# Design review: a minibinder against a HotDog ACOT-type domain

The binder covers a helix, neighbouring strands and flanking loops on a HotDog ACOT-type domain-containing protein from Bacteroidales. This surface mixes nonpolar side chains, charged groups and exposed backbone.

Target sequence: MALEKVINYKMIKSEDLNHHGTLFAGRCSEWFVETSFIAAGSRLNPKHIVCLKVHGLEFLHPMRLGNILGFESSIVHVGRTTLTVYTKIHEINSPNIKRLDGFITFCYVDNESKSTPHNLTLEFSTEEEKHLHERAANLMQSRD

Starting design, a helical binder of 72 residues: SEDERFLKFLAQALREELKKEGKSTPLVREMVEEAVNEPNAFQGIASLAAVILNFGIDSSAVLKQGEELLAQ

In silico complex, binder last:
Amino acid sequence: MALEKVINYKMIKSEDLNHHGTLFAGRCSEWFVETSFIAAGSRLNPKHIVCLKVHGLEFLHPMRLGNILGFESSIVHVGRTTLTVYTKIHEINSPNIKRLDGFITFCYVDNESKSTPHNLTLEFSTEEEKHLHERAANLMQSRD
Amino acid sequence: SEDERFLKFLAQALREELKKEGKSTPLVREMVEEAVNEPNAFQGIASLAAVILNFGIDSSAVLKQGEELLAQ
């Protein structure tokens, strides 16, 4: 199955800023996690998905009042009971420049909150998708 | 740093909310402590946001409380 991106947009307002005039880390984190969860929940019942780990976060460029952010999330790795979502953030007027990116690994669980197989498989159609898959796999194997 | 201070106060607010809602299990407490001990404070803040989402906590309330503690 081809990787399908979930895209969400947020406009930065004055209440979203810290006293330095940049996007507050708490707000950005909330949006990052939310969009990543939506990507996982697009394929599996959200009731059965639990976030295990946020990893590989890279903050590249500050985000400021009036910026409109696009959050692009896709599942890039699946294990037996896990799935890893890659999310990148861009500004609408410069979509090829990453502002922040990172990975979230989720676990699929049963009604007793125990890990259980999800039976998803992934197929990659581009070299970028294969590269993201390899990055996710390396992060999962390197717990250090 | 300011992110390190916010992480600490956000964790304080989240612990209190988890207790109020009867959701402060050993697993959840461990996840909060792992986030607090994250060397990259921004990653720690994101990990706490993930706990908030996982357990259906009111993120607006917890984030606002953390910001208020930071401002003191």

All structures and binding effects described here come from computation, and none has been measured.

## Trial 1: Q to E at position 43

Binder Q43, in helix 3, rests against target L57. The mutant should bind about as well as the starting design, which remains the current lead. E43 touches target H55 and L57 and hydrogen-bonds to the backbone of G56 and L57, added contacts that bring no evident benefit.

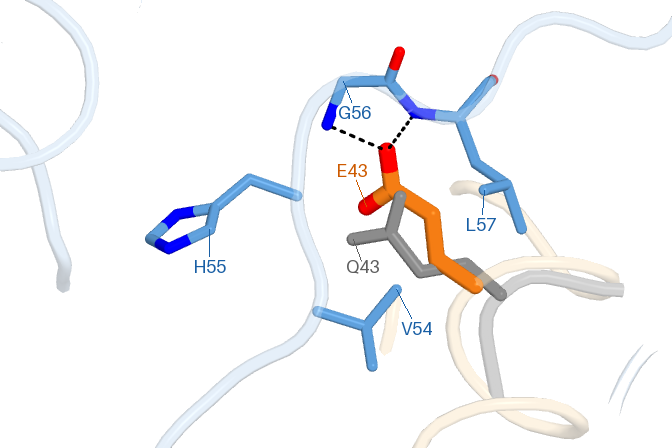
Q to E at position 43, with the old side chain gray, the new one orange and target V54, H55, G56 and L57 blue. Throughout, dashed lines are the polar contacts of just the one model drawn; a bond that most other predictions lack is treated as absent in the text.

## Trial 2: E to R at position 2

Binder E2, in helix 1, hydrogen-bonds to target H19 and H20. The binder bearing arginine is predicted to engage less tightly than the current lead. No reliable binding pose emerges, perhaps because arginine cannot accept hydrogen bonds from the histidines.

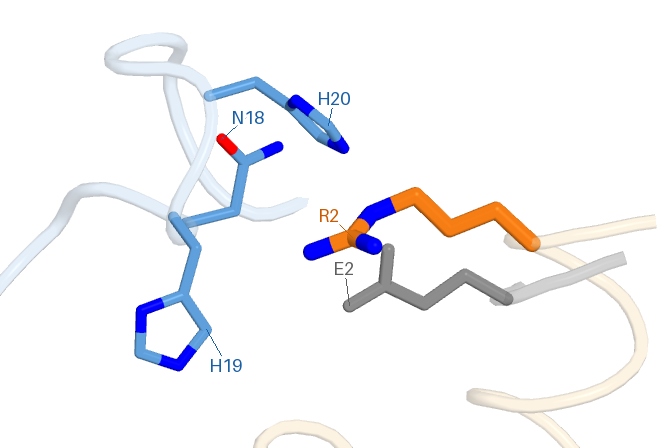
E to R at position 2, near target N18, H19 and H20.

## Trial 3: D to N at position 3, A to N at position 50

Binder D3 grazes target A25, while A50 in helix 3 sits against target V33 and C51. With both substitutions, predicted binding appears greatly diminished. The binder's placement is uncertain. Asparagine may be too large and polar for position 50, although neither change is tested alone.

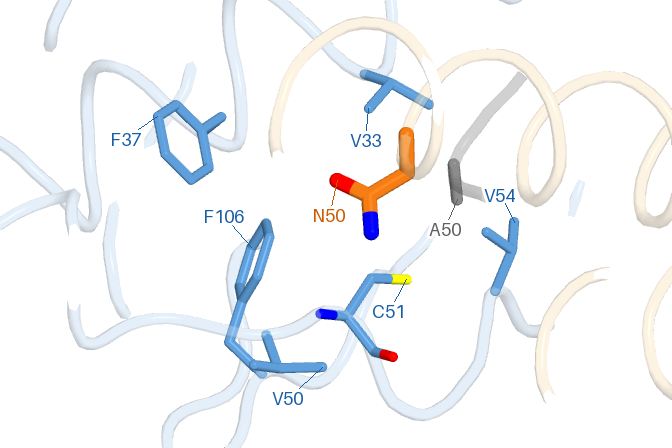
A to N at position 50, near target V33, F37 and C51.

## Trial 4: Q to E at position 43, A to E at position 46

Binder Q43 contacts target L57, and binder A46 lightly brushes target S29, V33, V54 and L57. The double mutant should bind far less avidly than the current lead. It has no dependable pose. Since E43 alone is neutral, E46 is the likely cause, plausibly by forcing a charge into a tight space.

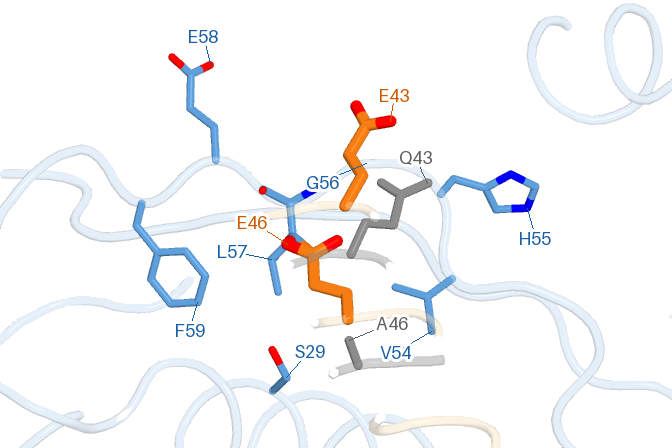
Q to E at position 43 and A to E at position 46, near target S29, V54 and L57.

## Trial 5: S to D at position 60, E to Q at position 67

In binder helix 4, S60 has no lasting target contact and E67 lies against target F24. The binder bearing both substitutions is expected to engage more tightly, and it becomes the current lead. D60 forms a salt bridge with target R27, despite the like charge of target E30 nearby, and Q67 stays on F24. The bridge, a neutral amide beside the aromatic ring, or both may help.

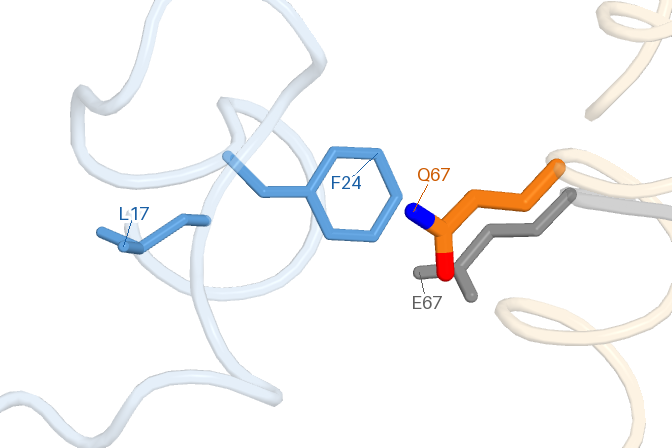
E to Q at position 67, near target L17 and F24.

## Trial 6: F to P at position 42, D to K at position 60

Binder F42, in helix 3, nestles among target A25, C28, L57 and L100, and binder D60 pairs with target R27. With these substitutions, computed binding appears sharply diminished. No trustworthy pose results. Proline could distort the helix and forfeit packing, while lysine could repel R27.

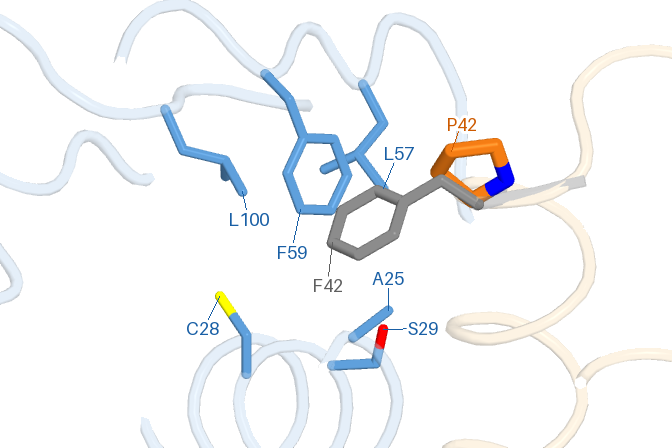
F to P at position 42, near target A25, C28, L57 and L100.

## Trial 7: F to E at position 42, L to M at position 63

Binder F42 occupies that nonpolar pocket, and L63 in helix 4 covers target G26 and E30. This mutant should bind less avidly than the current lead. E42 contacts only target F59, and M63 keeps only G26. Lost packing at either position could explain the decline.

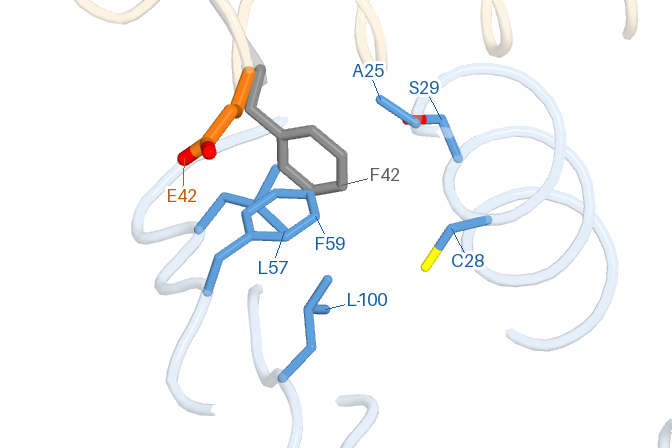
F to E at position 42, near target A25, L57 and F59.

## Trial 8: E to P at position 2, E to L at position 38

Binder E2 hydrogen-bonds to target H20, and E38, in a binder loop, makes a salt bridge with target K53. The binder bearing both changes is predicted to engage far less tightly than the current lead. Its pose is unresolved. Neither new side chain can make those polar interactions, so either may contribute.

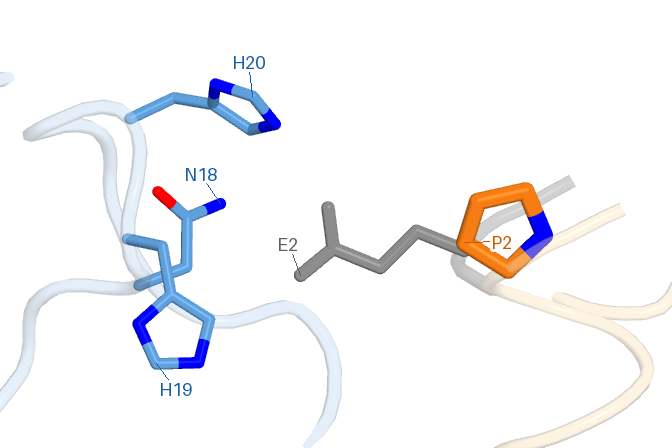
E to P at position 2, near target N18, H19 and H20.

## Trial 9: F to A at position 42

Binder F42 contacts target A25, C28, L57 and L100. With alanine there, modelled binding appears greatly diminished. A42 touches only target F59. This single substitution suggests that filling the pocket matters, though the contacts do not explain why it fares worse than the pair containing E42.

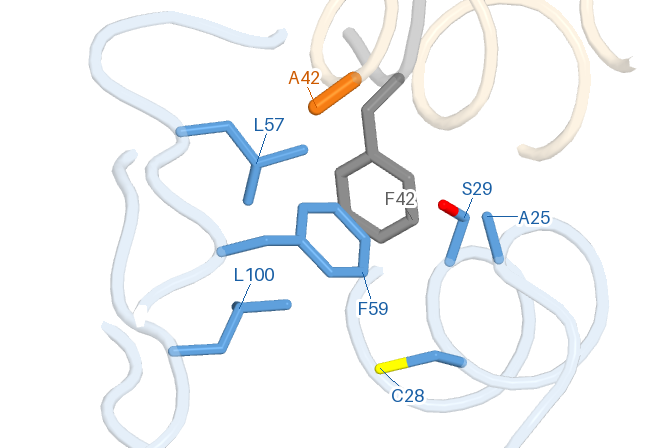
F to A at position 42, near target C28, L57 and F59.

## Trial 10: F to L at position 42, L to D at position 63

Binder F42 fills the pocket beside target A25, and binder L63 lies over target G26 and E30. The double mutant should bind much less avidly than the current lead. It cannot be placed reliably. Aspartate may be repelled by E30, but a poor fit of branched leucine is also possible.

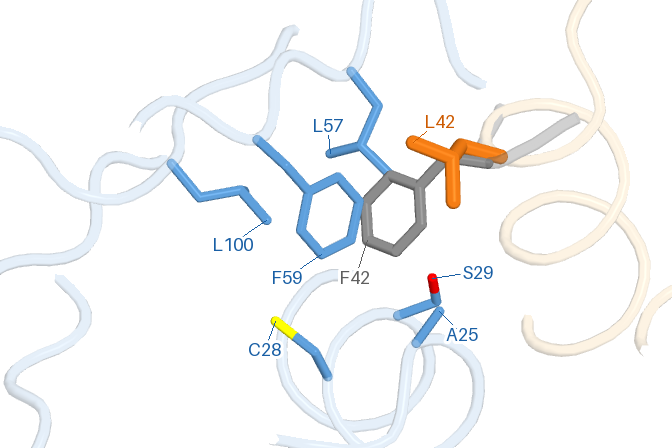
F to L at position 42, near target A25, C28 and L57.

## Trial 11: Q to E at position 43

In the current lead, Q43 touches target V54 and H55 and hydrogen-bonds to the backbone of V54, G56 and L57. The binder bearing glutamate is expected to engage about as tightly, and the change is not kept. E43 retains the bonds to G56 and L57, which probably makes it an adequate substitute.

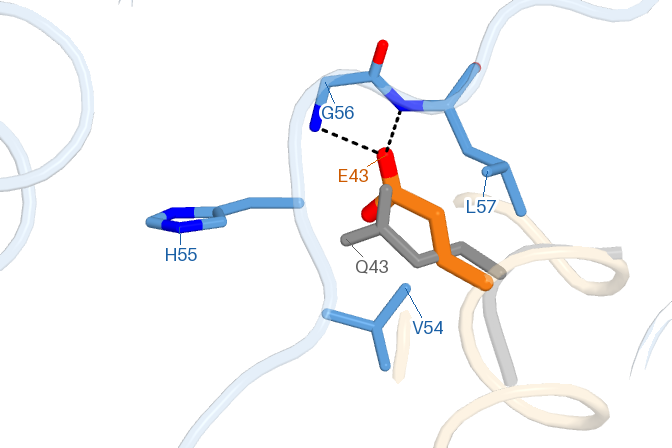
Q to E at position 43, near target V54, H55, G56 and L57.

## Trial 12: F to M at position 42, F to Q at position 55

Binder F42 sits in the nonpolar pocket, while F55, also in helix 3, makes no consistent target contact. With both substitutions, predicted binding appears enhanced, and this design becomes the current lead. M42 contacts target A25, C28 and L57, while Q55 stays off the interface. Flexible methionine may suit the pocket, or Q55 may help the binder itself; the trial cannot separate them.

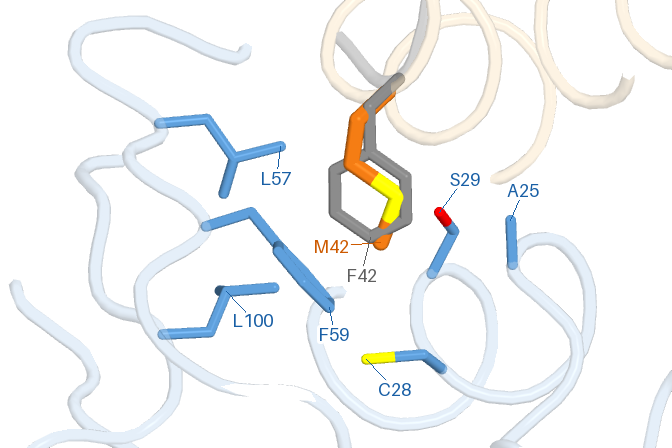
F to M at position 42, near target A25, C28 and L57.

## Trial 13: S to D at position 47

Binder S47, in helix 3, only skims target V54. The mutant should bind far less avidly than the current lead. No convincing pose is found. A carboxylate here might lose water without gaining a partner.

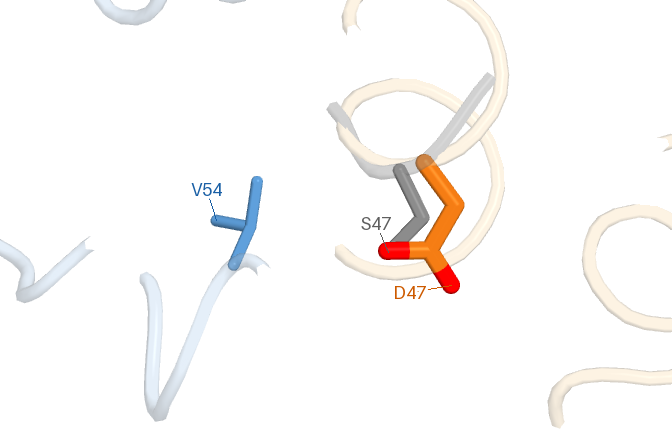
S to D at position 47, near target V54.

## Trial 14: Q to H at position 43, L to N at position 63

Binder Q43 contacts target V54, H55 and L57, bonding to the L57 backbone, and binder L63 covers target G26 and E30. The binder bearing both substitutions is predicted to engage much less tightly than the current lead. H43 keeps only the L57 interactions, N63 scarcely reaches target F24 and R27, and binder M42 loses target C28 and L57. Poorer packing across these sites is the likely reason.

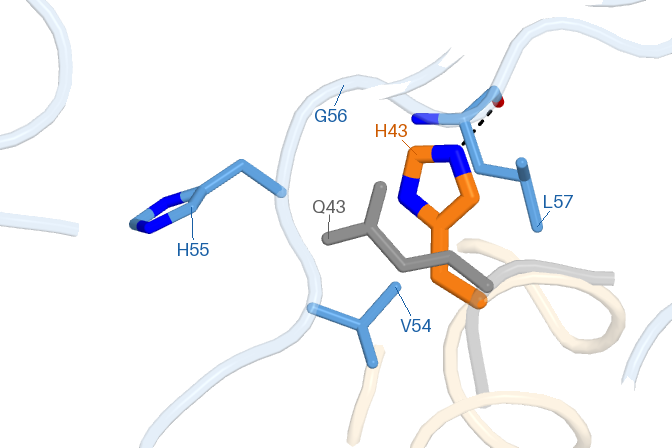
Q to H at position 43, near target V54, H55 and L57.

## Trial 15: Q to M at position 67

Binder Q67 leans on target F24. With methionine in its place, computed binding appears greatly diminished. M67 still touches F24, so the contacts do not explain the drop.

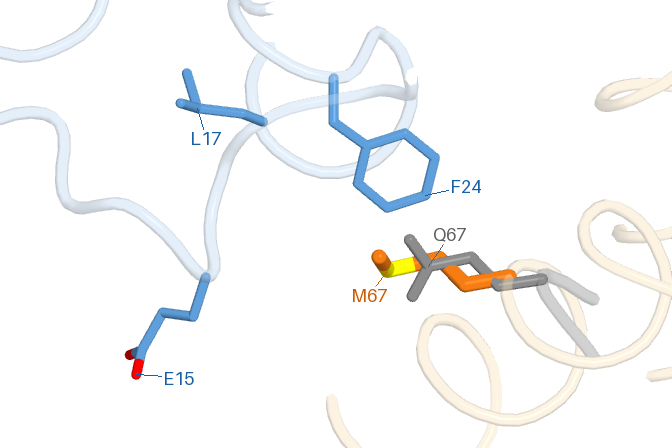
Q to M at position 67, near target E15, L17 and F24.

## Trial 16: A to I at position 49

Binder A49, in helix 3, touches target S29. The mutant should bind more avidly, and it becomes the current lead. I49 spans target S29, E30 and V33, although binder L53 and S59 lose their packing against V33 and E30, respectively. The larger side chain probably fills spare room along the target helix.

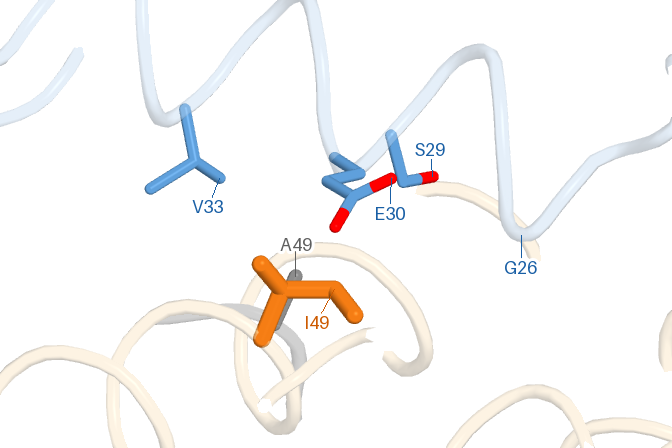
A to I at position 49, near target S29, E30 and V33.

## Trial 17: E to Y at position 2, N to D at position 54

Binder E2 now just grazes target N18, H19 and H20. N54, in binder helix 3, contacts target V50 and C51 and hydrogen-bonds to the C51 backbone. The binder bearing both changes is expected to engage less tightly than the current lead. Y2 rests on N18 and H19, D54 keeps the asparagine's contacts, and binder L53 shifts from target F37 to V33. Partly burying a charge at position 54 may be costly, but tyrosine could also be responsible.

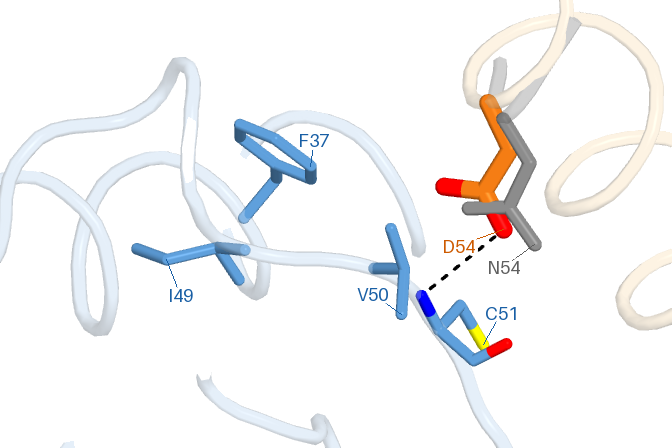
N to D at position 54, near target F37, V50 and C51.

## The resulting design

The best design comes from trial 16 and is predicted to bind far better than the start. It carries F to M at position 42, A to I at position 49, F to Q at position 55, S to D at position 60 and E to Q at position 67.

Final sequence: SEDERFLKFLAQALREELKKEGKSTPLVREMVEEAVNEPNAMQGIASLIAVILNQGIDSDAVLKQGQELLAQ

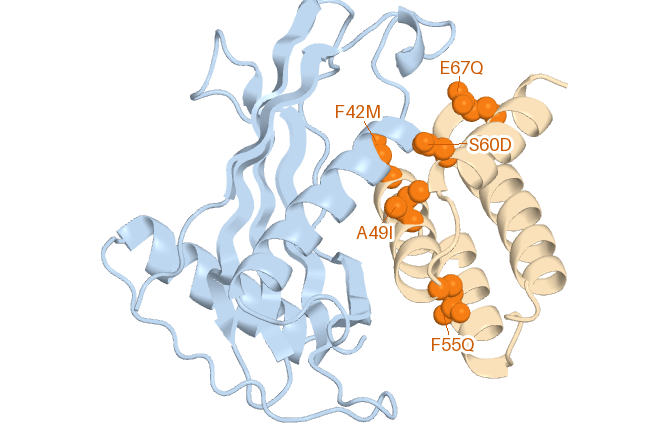
The final complex, with the target pale blue, the binder pale orange and side chains that differ from the start as orange spheres.

## What this target wants from a binder

The predictions favor an interface centred on binder helix 3. Position 42 does best with a large nonpolar side chain, methionine or phenylalanine, against target A25, L57 and L100. Isoleucine is preferred to alanine at position 49, and either glutamine or glutamate at 43 can bond to the target backbone around L57. Binder N54 supplies another backbone bond at target C51.

On helix 4, the favored combination is aspartate at 60 facing target R27, leucine at 63 over target G26 and E30, and glutamine at 67 against target F24.

The clearest things to avoid are alanine at 42, acidic replacements for the small residues at 46 and 47, methionine at 67 and arginine at 2. Asparagine at 50, aspartate at 54, polar residues at 63 and helical prolines also look unfavorable, though that evidence comes only from paired substitutions.